# Shaping a nanobody against a cysteine methyltransferase

The surface covered by this nanobody lay near the N-terminus of a cysteine methyltransferase from the Terrabacteria group. Helices and their adjoining loops formed the patch, mixing glutamates with alanines, glycines and larger aliphatic residues. None of the nanobodies was made or assayed, and all structures and outcomes were computed.

Target sequence, possibly a single domain: MRNTPDFEEAVLEVLDGLPEGEVISYGELAAAAGYRGAARAVGNLLRATVRPAPWWRVIRADGRLAAPDSGRQAKKLREEGVAVEGDRVVLR

Starting nanobody: QLQLQESGPGLVKPSETLSLTCTVSGGSIGSRVFSWGWIRQPPGKGLEWIGHINHEGRTKYNPSLENRVTISVDTSKNQFSLKLSSVTAADTAVYYCAYHVNNFPRDFNRMFYYRGQGTLVTVSS

Backbone model:
């Protein structure tokens, strides 16, 4: 059902449109790309894609960072002014 | 990273047409996920939404302005534009081009946060 080129393009376009310091959940990103309910497919796509994207801005719905690179993700988010405590984004 | 840059004359005579162009870089204006729009801020007042256009050419305009406003897209130049006809001094404002994500579930008002630097247009004789 989901065409990989159309799906990948839409997801990456949303990500590239986020300003620095913005975060989005996998489910929100799927919905914004026009594929409501496709959060798992977004995660799989971001893991597999070779295209550059601000992947660190994508978080779980509960605010947790994505394994296995949660330390690297936290560093990138902090550089953009996002508060991160442990493995979780904190609202400020 | 998407960037928006306004261009056009900073001075327009009353009764004439205000015409601005927004150049989009870092992304495609033909994208299905974004809508492109204009907002303005008159001196000493809050932000006022003018309108927006999507990839299919569908427009929505502020009802207070809709009879004077045209927004259009030029995909070959990766640009969109604003024409506001029959201007008066009340149309003096900083004009911003802006975009929003069509299906963003948390905050559909983010258009005001995703905008260009702005350009002052003064309506004066």
């Amino acid at each position: 059902m989901r065409n990989t080129p159309d799906f990948e393009e839409a997801v990456l376009e949303v990500l590239d449109g986020l300003p620095e310091g913005e975060v989005i959940s996998y489910g929100e990103l799927a919905a914004a790309a026009g594929y409501r309910g496709a959060a798992r497919a977004v995660g799989n796509l971001l893991r597999a894609t070779v295209r550059p994207a601000p992947w660190w801005r994508v978080i779980r719905a509960d605010g947790r960072l994505a394994a296995p690179d949660s330390g690297r993700q936290a560093k990138k988010l902090r550089e953009e002014g996002v508060a991160v405590e442990g493995d979780r984004v904190v609202l400020r | 990273q998407l960037q928006l840059q306004e261009s056009g004359p900073g001075l327009v005579k009353p009764s004439e047409t205000l015409s601005l162009t927004c150049t989009v870089s870092g992304g495609s204006i033909g994208s299905r996920v974004f809508s492109w729009g204009w907002i303005r801020q008159p001196p000493g007042k809050g932000l006022e939404w003018i309108g927006h256009i999507n990839h299919e050419g569908r427009t929505k305009y502020n009802p207070s302005l809709e009879n004077r406003v045209t927004i259009s897209v030029d995909t070959s130049k990766n640009q969109f534009s604003l024409k506001l006809s029959s201007v008066t001094a009340a149309d003096t404002a900083v004009y911003y081009c802006a975009y929003h994500v069509n299906n963003f579930p948390r905050d559909f008002n983010r258009m005001f946060y995703y905008r260009g630097q702005g350009t002052l247009v003064t309506v004066s004789s």

Residues are numbered sequentially along each chain, without an antibody numbering scheme. Every substitution was in the nanobody, and each variant was built from and compared with the working design, the best one up to that point.

## 1. Tyr113Gly

Tyr113Gly, in CDR3, left predicted affinity about the same. Neither residue touched the target steadily, which may explain why the ring was dispensable, although binder Arg106 stopped packing against target Glu28. The starting sequence remained the working design.

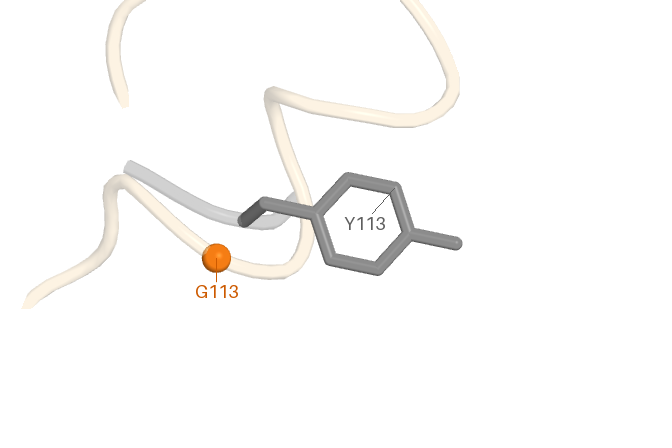
Tyr113Gly is shown with the old side chain gray and the new one orange; target residues, blue in other close-ups, are too distant to appear. Dashes in these pictures mark polar contacts in a single prediction; the discussion ignores those that don't recur across predictions.

## 2. Val101Lys

Predicted affinity fell with Val101Lys. This CDR3 valine had grazed target Val14 and Ala32, whereas the variant could not be placed reliably on the target. A charge may be unwelcome beside those nonpolar residues.

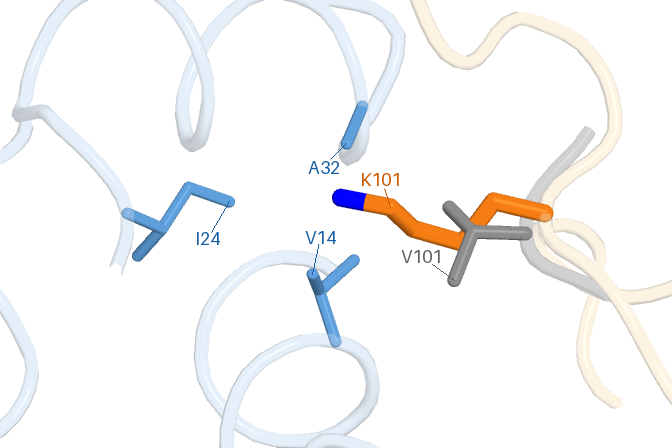
Val101Lys is overlaid on the earlier design's pose, with target Val14, Ile24 and Ala32.

## 3. Tyr99Ser

Tyr99Ser came out behind in the prediction. The CDR3 tyrosine had rested on target Gly17 and hydrogen-bonded to its backbone. Serine is probably too short to do the same, though the variant gave no dependable pose to inspect.

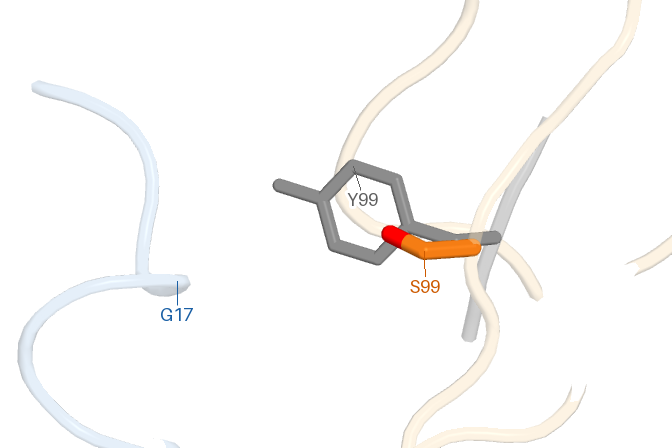
Tyr99Ser is shown beside target Gly17.

## 4. Asp107Leu

With Asp107Leu, predicted affinity rose sharply. The CDR3 aspartate had lacked a stable contact, while leucine lightly touched target Glu22. Elsewhere, binder Tyr114 gained packing and a hydrogen bond with that glutamate, and binder Phe104 settled against target Glu28. Removing a negative charge near an acidic surface plausibly relieved repulsion. This variant became the working design.

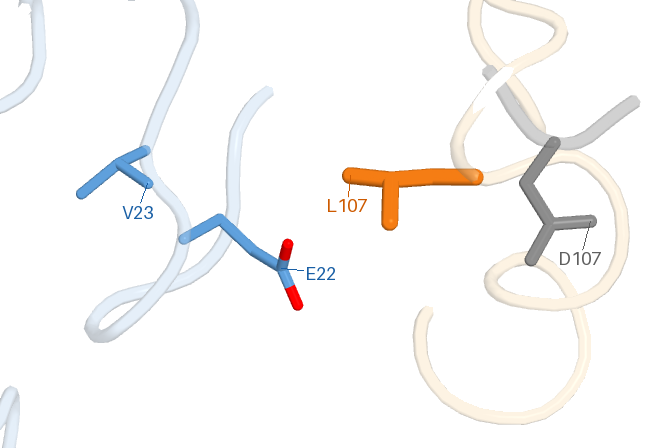
Asp107Leu is shown with target Glu22 and Val23.

## 5. Phe104Val

Phe104Val increased predicted affinity and was carried forward. In CDR3, phenylalanine had lain against target Ile24 and Glu28, while valine met Glu28 and Ala32. Binder Val101 now packed against target Ala32 too, and binder Asn103 gained hydrogen bonds to the target's Ala31 backbone and, through its own backbone, to target Arg36. The smaller side chain may have let the loop sit closer.

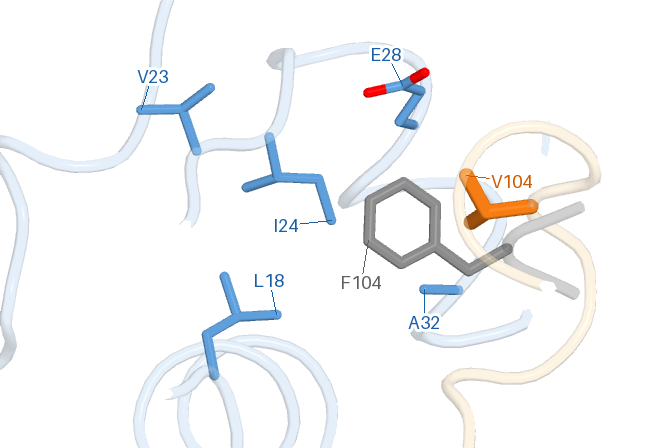
Phe104Val is shown among target Leu18, Val23, Ile24, Glu28 and Ala32.

## 6. Leu107Phe

Leu107Phe came out roughly level in the prediction. Leucine by now rested on target Ile24. Phenylalanine reached both Ile24 and Glu22, and binder Arg106 gained packing against target Glu28. Either hydrophobic residue seemed adequate, and leucine stayed.

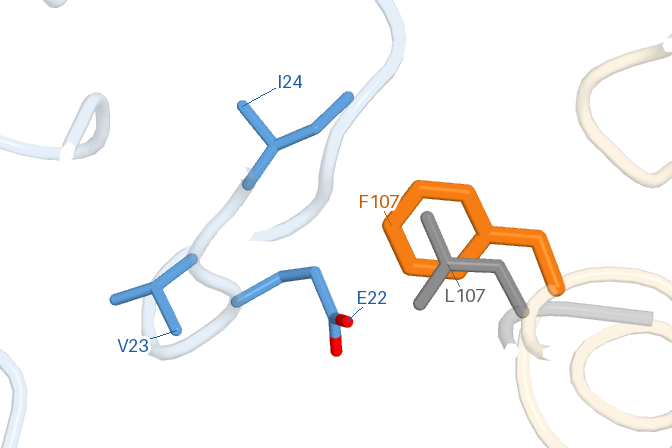
Leu107Phe is shown beside target Glu22, Val23 and Ile24.

## 7. Tyr99His + Asn103Thr

Predicted affinity fell steeply with Tyr99His + Asn103Thr. Histidine kept the hydrogen bond to the target's Gly17 backbone, and threonine kept the one to Ala31, but the bond to target Arg36 disappeared. That modest change did not clearly explain so large a fall, and neither substitution was tried alone.

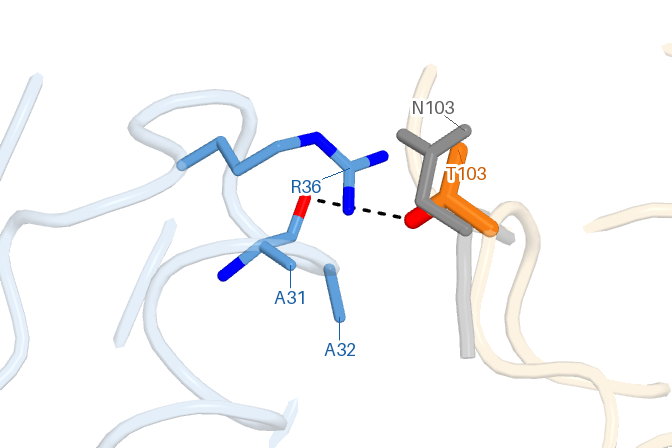
Asn103Thr is shown with target Ala31, Ala32 and Arg36.

## 8. Val33Lys + Arg110Tyr

Val33Lys + Arg110Tyr finished far behind in the prediction. In CDR1, lysine retained valine's packing against target Glu13 and Val14, reached Ala10 and Ala33, and formed a salt bridge with Glu13. In CDR3, tyrosine made no lasting contact, giving up arginine's salt bridge with target Glu22 along with its proximity to the like-charged target Arg92. Binder Tyr113 gained contacts, while binder Leu2, Val101 and Asn103 each lost one. Either substitution could have been responsible.

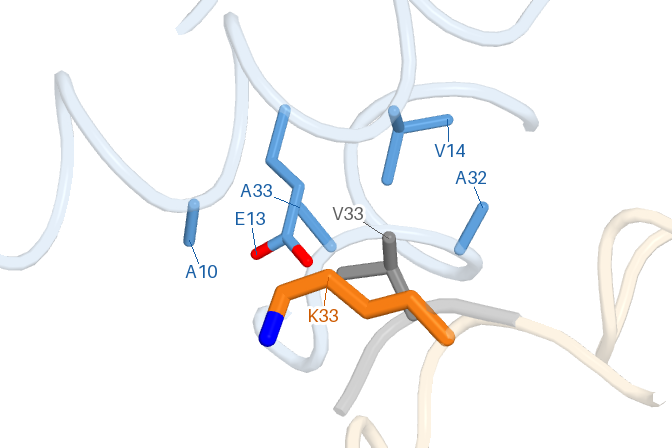
Val33Lys is shown among target Ala10, Glu13, Val14, Ala32 and Ala33.

## 9. Arg106Phe

Arg106Phe greatly decreased predicted affinity. This CDR3 arginine had formed a salt bridge with target Glu28 and a hydrogen bond to the target's Val23 backbone. Phenylalanine, whose side chain can make neither, only brushed Glu28. The pose shifted, and binder Asn103 lost its bond to target Ala31.

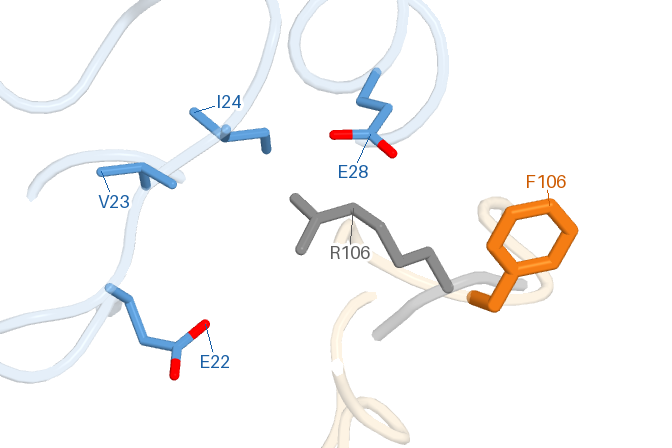
Arg106Phe is shown with target Glu22, Val23, Ile24 and Glu28.

## 10. Ser31Gly + Tyr99Ile

For Ser31Gly + Tyr99Ile, the fall in predicted affinity was large. Two hydrogen bonds gave way to glancing contacts: one from CDR1 Ser31 to target Glu13, the other from binder Tyr99 to target Gly17. Binder Phe34 gained packing against target Val14, while binder Val101 left target Ala32. The missing bonds were a likely cause, but their shares could not be separated.

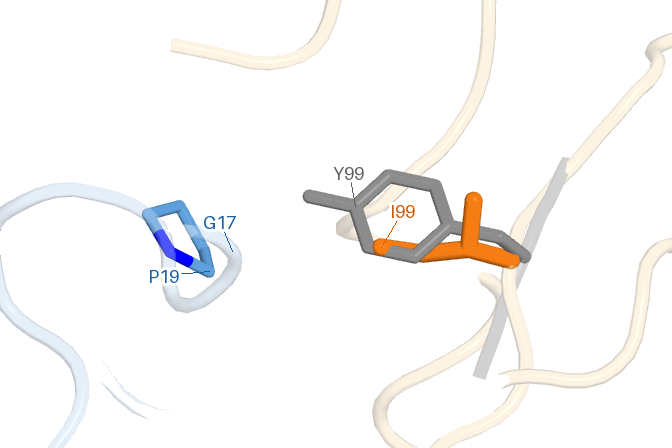
Tyr99Ile is shown beside target Gly17 and Pro19.

## 11. Arg106Lys

Predicted affinity decreased with Arg106Lys. Lysine preserved the salt bridge with target Glu28 but lost the hydrogen bond to target Val23. The penalty was milder than with phenylalanine, suggesting that both arginine's charge and its additional hydrogen bond contributed.

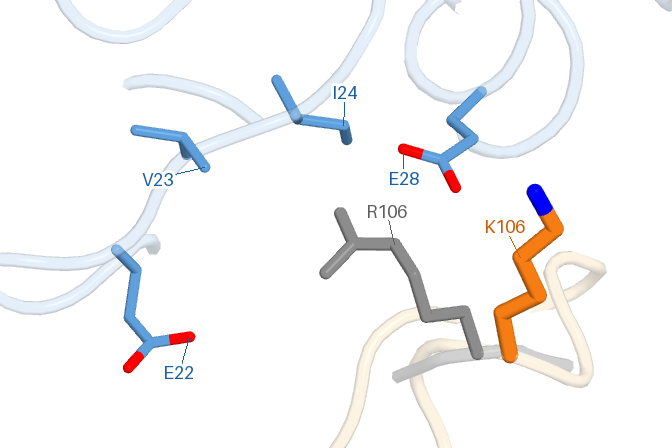
Arg106Lys is shown with target Glu22, Val23, Ile24 and Glu28.

## 12. Leu107Arg

Leu107Arg came out far behind in the prediction. Packing against target Ile24 was exchanged for bonds to the target's Val23 backbone and Glu28, the partners of binder Arg106 in the working design. The pose shifted, creating some contacts but costing binder Leu2, Phe34 and Tyr99 their interactions with target Gly17. The adjacent arginines may have competed for one site.

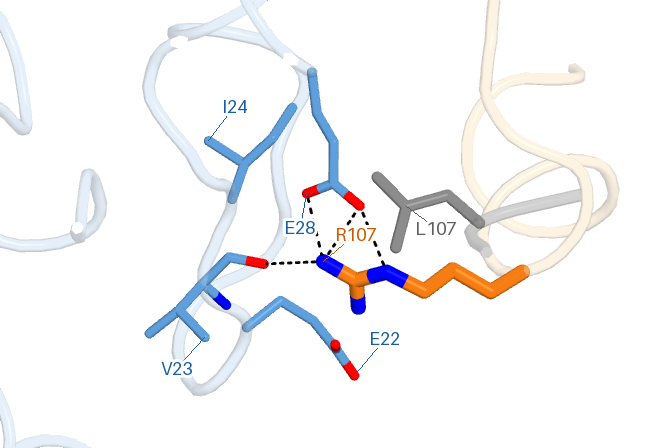
Leu107Arg is shown near target Glu22, Val23, Ile24 and Glu28.

## 13. Phe34Leu + Leu107Met

With Phe34Leu + Leu107Met, predicted affinity fell. The CDR1 phenylalanine had covered target Glu13 and Gly17, whereas its replacement found no consistent partner. Methionine left target Ile24 and only skimmed Leu18, Glu22 and Val23, and framework Leu2 of the binder lost contact with target Gly17. Poorer packing at either substituted position could account for the result.

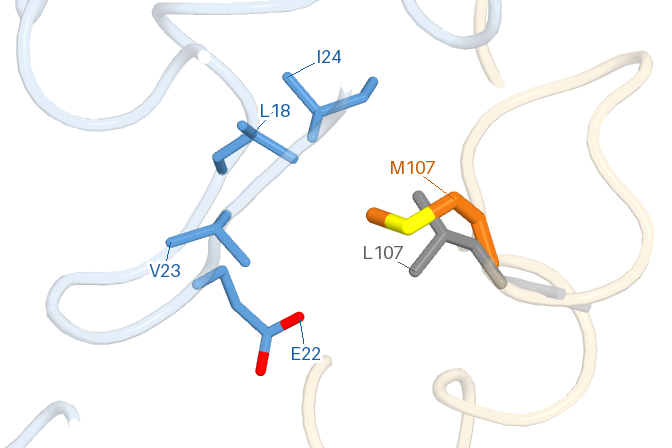
Leu107Met is shown with target Leu18, Glu22, Val23 and Ile24.

## 14. Val104Trp

Val104Trp brought a large decrease in predicted affinity. Tryptophan spread across target Leu18, Ile24 and Glu28, hydrogen-bonding to the last, but gave up Ala32. Binder Asn103 lost both hydrogen bonds that had appeared with Phe104Val, again suggesting that a bulky ring displaced the neighboring part of the loop.

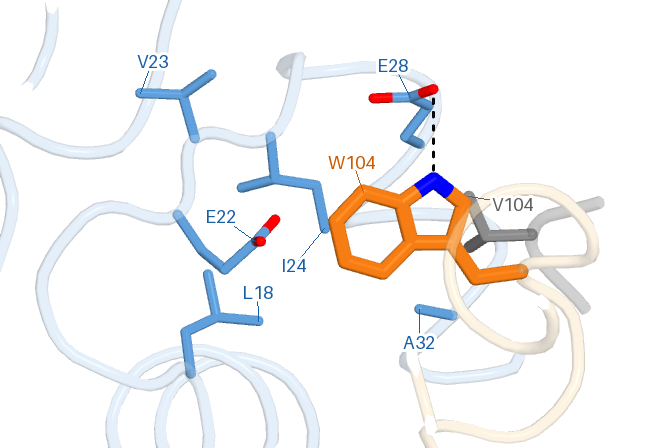
Val104Trp is shown among target residues including Leu18, Ile24, Glu28 and Ala32.

## 15. Val101Trp

Predicted affinity fell sharply with Val101Trp. Where valine had packed only against target Ala32, tryptophan added Val14, Gly17 and Leu18, plus a hydrogen bond to the Val14 backbone. Binder Leu2 and Tyr99 also gained interactions, although binder Asn103 lost its bond to target Arg36. The contacts alone did not explain the fall; crowding was one possibility.

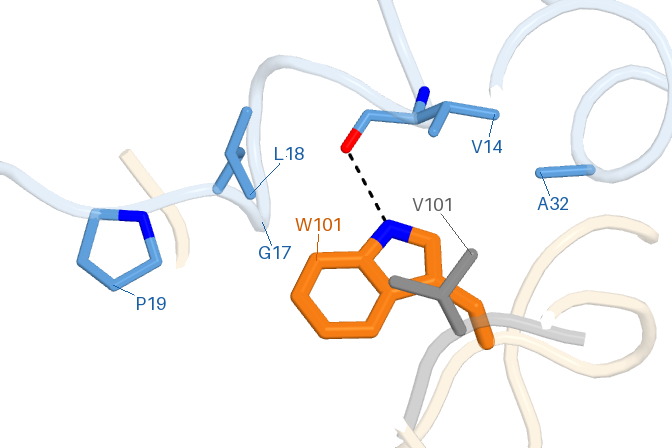
Val101Trp is shown with target Val14, Gly17, Leu18, Pro19 and Ala32.

## 16. Val101Ile + Asn103Arg

Val101Ile + Asn103Arg came out ahead in the prediction and became the working design. Isoleucine leaned on target Val14 instead of Ala32. Arginine gave up the bond to target Arg36 but hydrogen-bonded to the backbones of Ala31 and Ala32, lying against both and against Gly34. Binder Tyr99 regained packing against target Gly17. Arginine may suit the exposed carbonyls at a helix end, though the gain could be credited only to the pair.

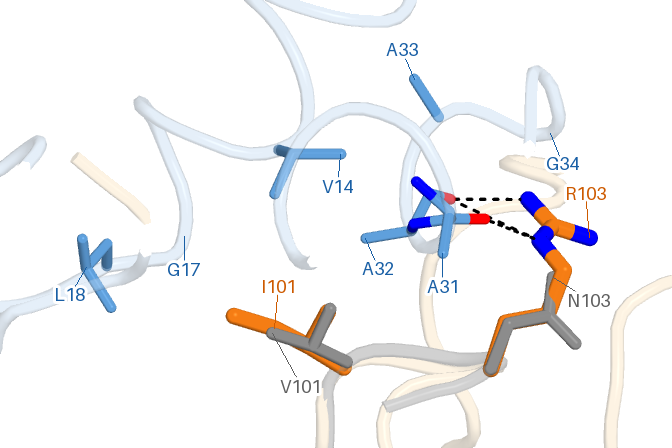
Val101Ile + Asn103Arg is shown with target residues including Val14, Ala31, Ala32 and Gly34.

## 17. Arg106Tyr

Predicted affinity decreased greatly with Arg106Tyr. The salt bridge with target Glu28 and the hydrogen bond to Val23 both vanished. Tyrosine scarcely reached the glutamate, and binder Val104 stopped packing against it. A hydroxyl on the ring apparently could not stand in for arginine's charged group.

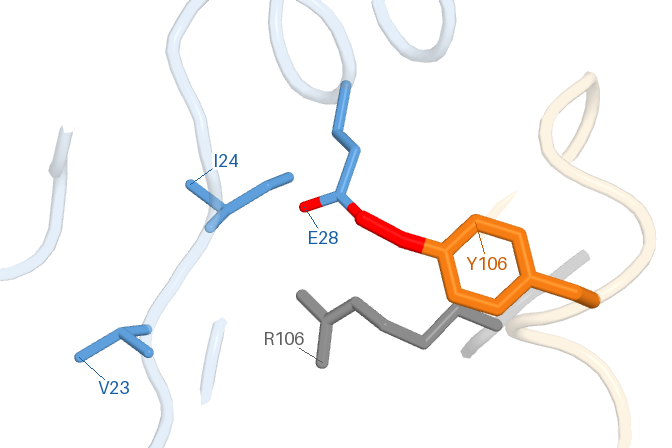
Arg106Tyr is shown beside target Val23, Ile24 and Glu28.

## 18. Val33Phe + Val104Asn

The prediction put Val33Phe + Val104Asn far behind. Phenylalanine extended the CDR1 packing to target Ala10 and Ala33, while asparagine lost target Ala32 and only grazed Glu28. Binder Tyr114 also lost its hydrogen bond to target Glu22. Bulk at the first position, polarity at the second, or both may have hurt.

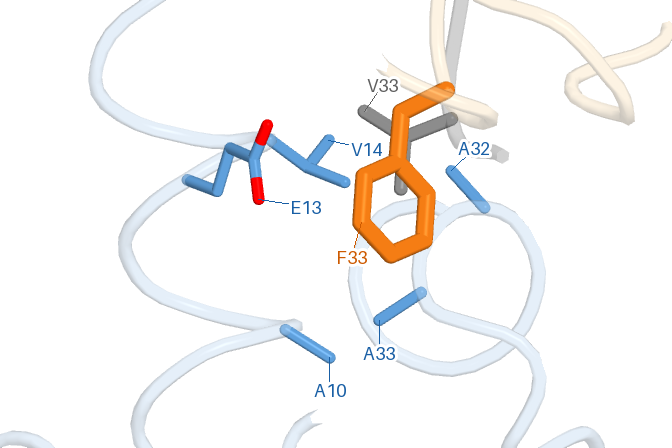
Val33Phe is shown among target Ala10, Glu13, Val14, Ala32 and Ala33.

## The resulting design and the target's preferences

The best design carried Val101Ile + Asn103Arg + Phe104Val + Asp107Leu, all in CDR3. It came out far ahead of the start in the prediction, with a confidently modelled interface.

Final nanobody: QLQLQESGPGLVKPSETLSLTCTVSGGSIGSRVFSWGWIRQPPGKGLEWIGHINHEGRTKYNPSLENRVTISVDTSKNQFSLKLSSVTAADTAVYYCAYHINRVPRLFNRMFYYRGQGTLVTVSS

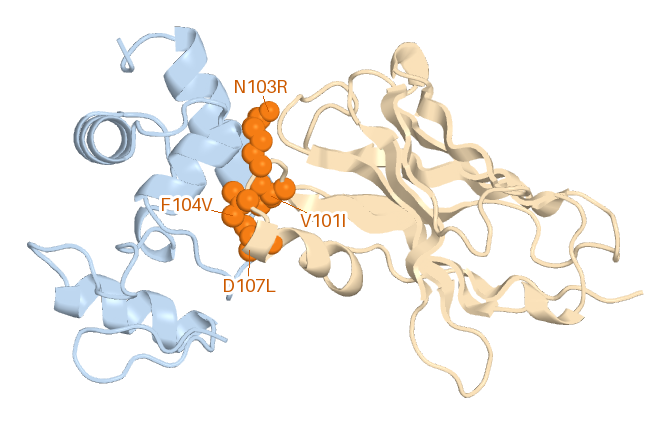
The whole final complex is shown with the target pale blue, the binder pale orange and side chains that differ from the start as orange spheres.

The predictions favored arginine at binder position 106, where it engaged both target Glu28 and the Val23 backbone. Around it, they preferred a compact nonpolar residue at binder position 104 and a hydrophobic one, leucine or phenylalanine, at 107. A modest aliphatic residue at binder position 101 did well, best as isoleucine paired with Arg103, which bonded to the target's backbone.

Binder Tyr99 supplied a ring and a hydrogen bond at target Gly17. In CDR1, Ser31, Val33 and Phe34 covered the target helix around Glu13, while CDR3 Arg110 and Tyr114 held target Glu22. Support for those five residues was less direct, since none was changed alone.

The predictions disfavored either charge tried at binder position 107, lysine or tryptophan at 101, large rings at 104, serine at 99 and every replacement tried for Arg106. Additional contacts did not reliably raise predicted affinity, particularly when they came at the expense of existing hydrogen bonds and salt bridges.